Mutating a nanobody against an AmtR-like protein

The target was an AmtR-like protein from Euryarchaeota.

Target sequence: MKEHVKDKKTAIMGAALKLFTERGFHGTSTAQISKNAGVATGTLFNYFPTKEDLINSLYFEVKGNLGHSMGVGLEAETTFQDKLKRIWSNLVNWGVNNQEEFLFVGQFCSSPYITKFTRDEVMKEYVFLHNFVDEGIKTGEVRDFPAELVIAMFYQGSREVVNLILDSDSSLDKNKIIADGFQILWRGLAKV

Starting nanobody, numbered sequentially: EVQLQESGGGLVQAGGSLRLSCAASGRTYSIGFMGWFRQAPGKEREFVAEIMWRGGNTYYADSVKGRFTISRDNAKNTVYLQMNSLKPEDTAVYYCAARSLFLPFIMYWGQGTQVTVSS

Folding the sequences together gives this model.
Amino acid sequence: MKEHVKDKKTAIMGAALKLFTERGFHGTSTAQISKNAGVATGTLFNYFPTKEDLINSLYFEVKGNLGHSMGVGLEAETTFQDKLKRIWSNLVNWGVNNQEEFLFVGQFCSSPYITKFTRDEVMKEYVFLHNFVDEGIKTGEVRDFPAELVIAMFYQGSREVVNLILDSDSSLDKNKIIADGFQILWRGLAKV
Amino acid sequence: EVQLQESGGGLVQAGGSLRLSCAASGRTYSIGFMGWFRQAPGKEREFVAEIMWRGGNTYYADSVKGRFTISRDNAKNTVYLQMNSLKPEDTAVYYCAARSLFLPFIMYWGQGTQVTVSS
């Protein structure tokens, strides 16, 4: 008899994601996670020695999935604007289609569970983002704003667009809201 | 700075198999994902597969799912693409690529290796 498909690590992470977003980190025990995942508690600890290890490992998984999703179709884009527009659309659609992951990311960054290792990895990503924005300024695509402000406005703007779409009734034209959100940001960023 | 070197390309008959390798050297601690793109004559470069360096998550283009398998050997800083059940439409130059964990931008490209699948 062949049990397929997901390995036990995937089941544990899925259960953890669900329970953490429903109950918060403090309100969720590893026993609840192992029960929901259909694994023995000892099996959970073989993969994740501590709750902190589990939370940080889940963050890397979720952010890795986000990173992949942001890149879909990006290689077909040639201009700075079209690359940024693609990333924007992919980022918003990821949040709309992956609500538990979207909520988890929002909770994690303000939590006491983030390790120094995880903070250091996040900081490396900011260096790459800073360089991307700086290149846009050098080429004359983007106005000479602080790169940190540009990154923050882009990222937080995308999160607010996700929230708007998720909070709306079924009559909201999602694709139009995504496009309009980008246009608002781009008209502020673009060098005239 | 990271250098990527592909190997393992060649000529193979339809239905056959090839295994591509990509060795990374230099400042490899910055790599979050390694993977493969391909470019057929007259077409745009397209995503094939990538693997997360930590955690082992894999992603595949729909056109290769079930036929191609990406894997890694972290001790050798090497990623492998096992290509099975090859078709003439898999004929392309295959490029190794590396990027950071959280961002979609490819930071490093290999020189490419030719894969030719004859009917």

None of these nanobodies was made or assayed; every structure and outcome is a computed prediction.

1. The first step, F33L+N57S, gave a large predicted loss. In the nanobody, Phe33 of CDR1 had rested against target Gly64, and Asn57 of CDR2 had hydrogen-bonded to target Glu61. The variant could not be placed reliably. Glycine leaves a helix surface open, which a broad ring may cover better than leucine, but neither mutation was isolated.

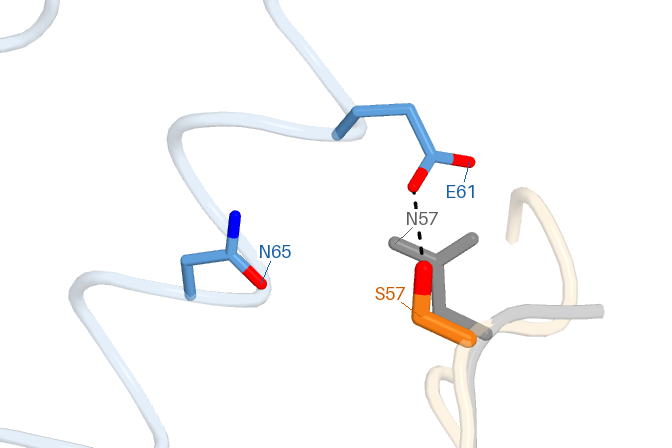
N57S near target Glu61 and Asn65, with the old side chain gray, the new one orange and target residues blue. The close-ups each come from a single predicted structure, whose polar contacts are dashed; the text follows the consensus of the predictions, so the two can differ.

2. R54L+M107H was inferior by the score. In CDR2, Leu54 kept the arginine's contact with target Phe117 and added Glu121, while His107 of CDR3 lay against target Phe128, as methionine had. The cost may have arisen elsewhere: nanobody Leu101 lost target Phe60, and nanobody Phe102 lost target Tyr59 and Val122.

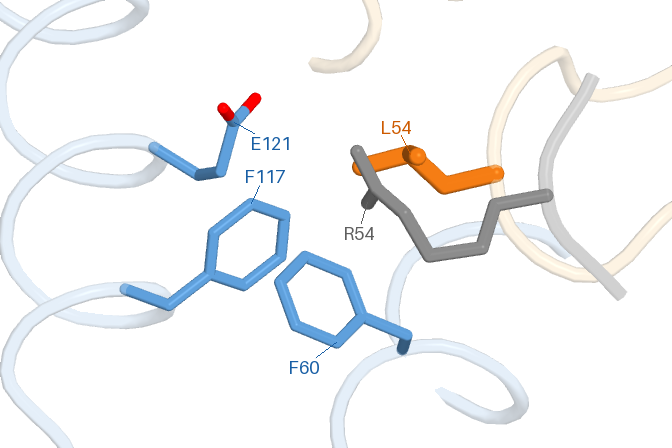
R54L with target Phe60, Phe117 and Glu121.

3. I106S, in CDR3, was predicted to be strongly deleterious. Ile106 had only grazed target Glu75, yet the serine variant had no dependable pose. So slight a contact does not explain the result; perhaps isoleucine supported the shape of the loop.

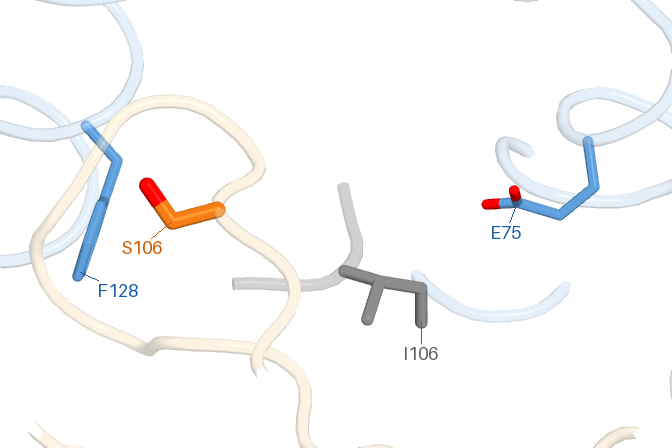
I106S laid onto the parent's pose, with target Glu75 and Phe128.

4. With L103N+I106V, the nanobody was much less likely to bind, by the model. Leu103 of CDR3 had nestled against target Glu125, Phe128 and Leu129, its backbone hydrogen-bonded to Glu125. No convincing complex emerged. Asparagine probably suited this largely nonpolar patch poorly, although shortening nanobody Ile106 may also have mattered.

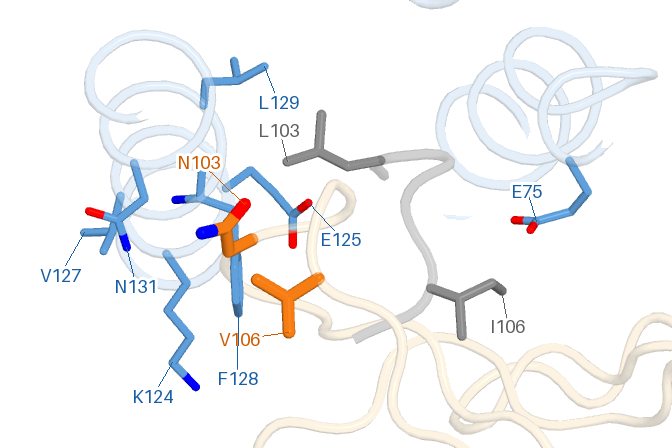
L103N+I106V laid onto the parent's pose, near target Glu75, Glu125, Phe128 and Leu129.

5. L101N+I106Y was far inferior by the score. Leu101 of CDR3 had covered target Phe60 and Gly64, and the variant's placement was uncertain. A polar amide beside that aromatic ring could have been responsible, as could a bulky tyrosine at loop position 106.

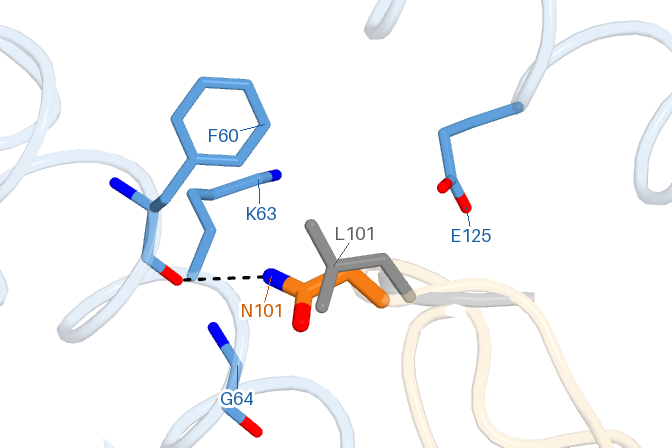
L101N with target Phe60, Lys63, Gly64 and Glu125.

6. F105L brought a predicted loss. Phe105 of CDR3 had sat among target Leu74, Ile87 and Phe132; leucine retained the last two but exchanged Leu74 for Lys83. Nanobody Ser100 also lost its hydrogen bond to target Glu125. This hydrophobic site appeared to prefer the larger, aromatic side chain.

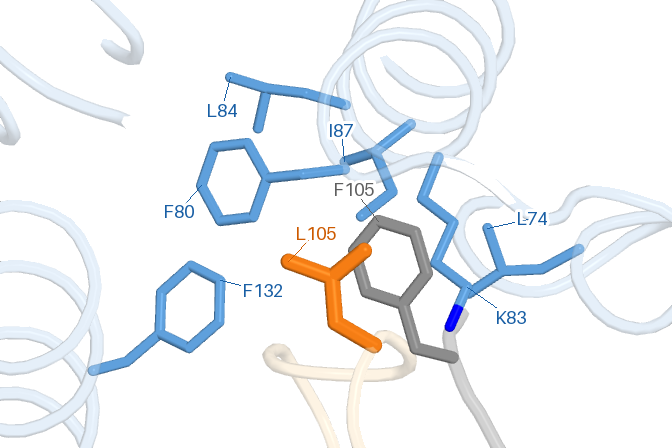
F105L, with the parent laid onto the new pose, among target Leu74, Lys83, Ile87 and Phe132.

7. For F102R+L103N, the predicted loss was large. Phe102 of CDR3 had reached target Tyr59, Phe60, Lys63, Val122 and Glu125, and the variant found no reliable position. Replacing two adjacent hydrophobic residues with charged and polar ones probably disrupted the center of the interface.

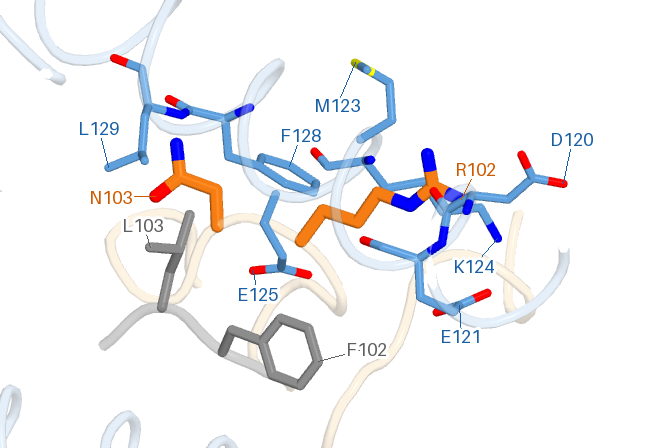
F102R+L103N laid onto the parent's pose, near target Glu121, Glu125, Phe128 and Leu129.

8. R54Y+M107L was superior by the score and became the parent sequence, replacing the starting nanobody. Arg54 had touched target Phe117, whereas Tyr54 had no lasting partner; Leu107 kept the methionine's contact with target Phe128. The less flexible leucine may have fitted that ring better, but the contacts do not account for the gain.

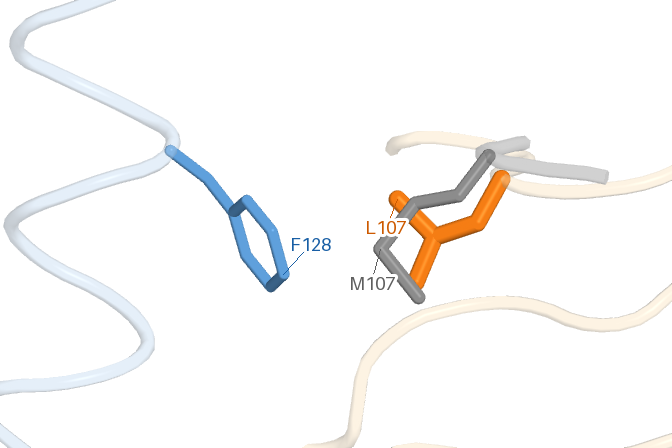
M107L beside target Phe128.

9. P104E+L107M was predicted to be highly deleterious. Pro104 of CDR3 had fitted against target Met70, Leu74 and Ile87, and the variant gave no trustworthy pose. Because L107M only restored the original residue, glutamate was the likelier cause: it would bring charge to a hydrophobic patch and remove proline's restraint on the loop.

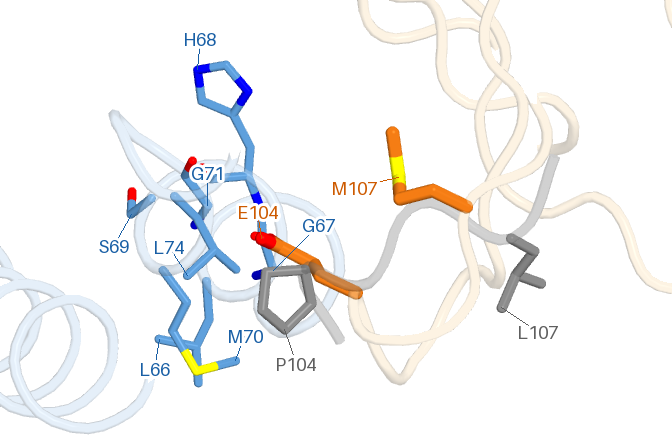
P104E+L107M laid onto the parent's pose, near target Gly67, Met70, Gly71 and Leu74.

10. N57T+L103D made binding less likely, by the model. Nanobody Thr57 hydrogen-bonded to target Glu61, which Asn57 had only brushed in this parent. Nanobody Asp103 touched target Phe128 but lost the leucine's backbone hydrogen bond to Glu125 and its packing against Glu125 and Leu129, and the pose shifted. Repulsion between the carboxylates may have contributed.

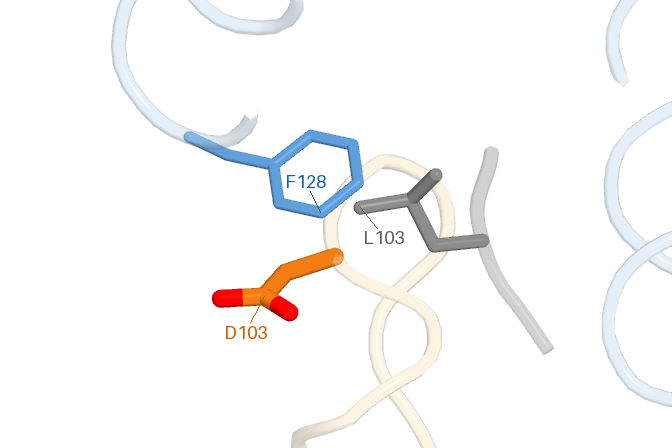
L103D beside target Phe128, with the parent laid onto the new pose.

11. A large predicted loss followed N57D+R99D. Nanobody Asn57 had lightly touched target Glu61 and Asn65, and Arg99 of CDR3 had skimmed target Gly64, Gly67 and His68. The variant could not be positioned with confidence. Added negative charge may have been unwelcome at a site bearing several glutamates.

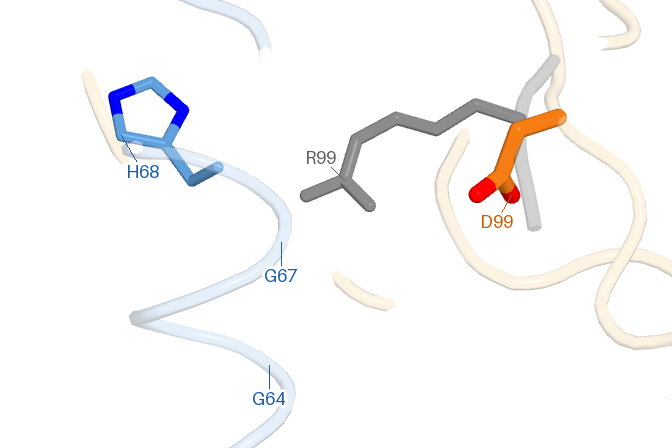
R99D laid onto the parent's pose, with target Gly64, Gly67 and His68.

12. M52L, in CDR2, was far inferior to the parent sequence by the score. Both side chains met target Gly64, but nanobody Ser100, Leu101 and Phe102 lost contacts with target Glu125, Phe60 and Tyr59, respectively. The branched leucine may have altered how the neighboring CDR3 was seated.

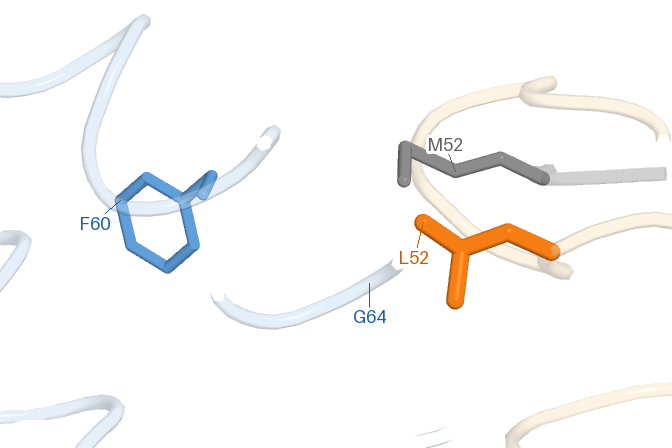
M52L with target Phe60 and Gly64.

13. G55S+S100N gave a predicted gain and was carried forward. Ser55 of CDR2 just reached target Glu61, where glycine had made no stable contact. Asn100 of CDR3 packed against target Glu125 in place of the serine's hydrogen bond, and nanobody Phe105 gained target Phe128. Either mutation could have supplied the benefit.

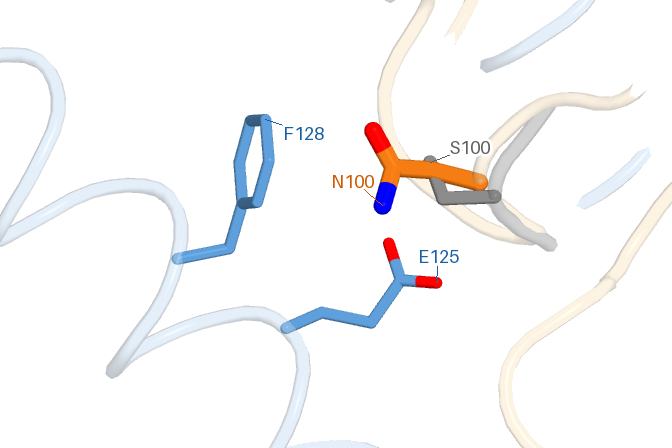
S100N with target Glu125 and Phe128.

14. N57T alone was predicted to be beneficial and entered the parent sequence. Nanobody Asn57 had hydrogen-bonded to target Glu61 in the latest parent, and so did threonine, leaving the gain unexplained by contacts. The result suggested that L103D had caused the loss in step 10.

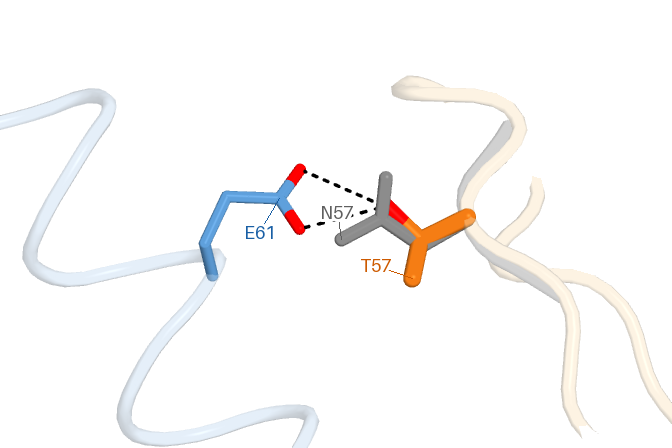
N57T beside target Glu61.

15. F33L+L101M left the nanobody much less likely to bind, by the model. Its Leu33 scarcely reached target Gly64, which phenylalanine had covered. Its Met101 kept target Phe60 and added Gly64, but the backbone hydrogen bonds from nanobody residues 101 to 103 to target Glu125 disappeared. Either mutation may have unseated the loop.

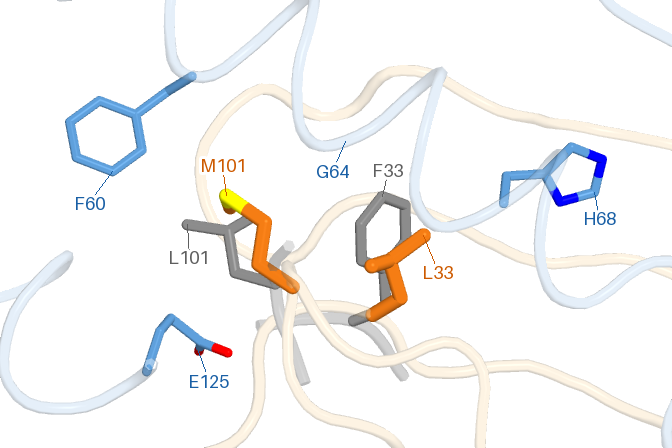
F33L+L101M with target Phe60, Gly64, His68 and Glu125.

The best design came from step 14. It carried R54Y+G55S+N57T+S100N+M107L and was far superior to the start by the score, with a confidently predicted interface.

Final sequence: EVQLQESGGGLVQAGGSLRLSCAASGRTYSIGFMGWFRQAPGKEREFVAEIMWYSGTTYYADSVKGRFTISRDNAKNTVYLQMNSLKPEDTAVYYCAARNLFLPFILYWGQGTQVTVSS

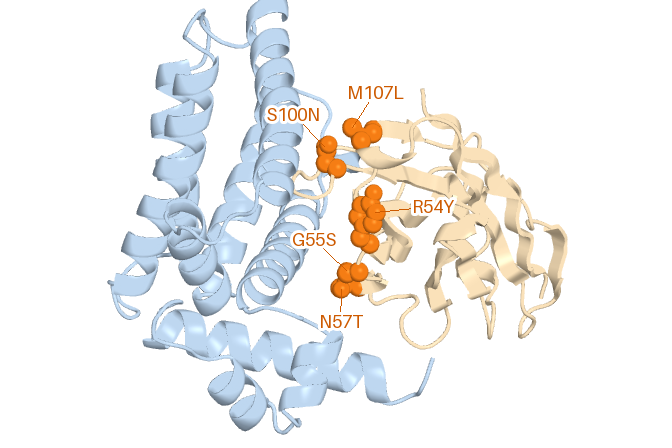
The final complex, with the target pale blue, the nanobody pale orange and side chains that differ from the start as orange spheres.

The predictions favored a hydrophobic CDR3 spread across the target's helices: Leu101 and Phe102 on target Phe60, Leu103 on target Leu129, Pro104 on target Met70, Leu74 and Ile87, an aromatic Phe105 on target Ile87 and Phe132, and Leu107 on target Phe128. The loop's backbone hydrogen-bonded to target Glu125, with nanobody Asn100 alongside. Over target Gly64, the favored side chains were the ring of Phe33 and the unbranched Met52. Polar nanobody residues supplied further hydrogen bonds: Ser55 and Thr57 to target Glu61, Tyr59 to target Asn65, and Glu50 to target His68.

The predictions disfavored variants with polar or charged residues at nanobody positions 101 to 104, added acidic residues or Leu33, although these were tried only in pairs. M52L, F105L and I106S each gave a predicted loss alone, so neither a conservative mutation nor a residue with little target contact could be assumed safe.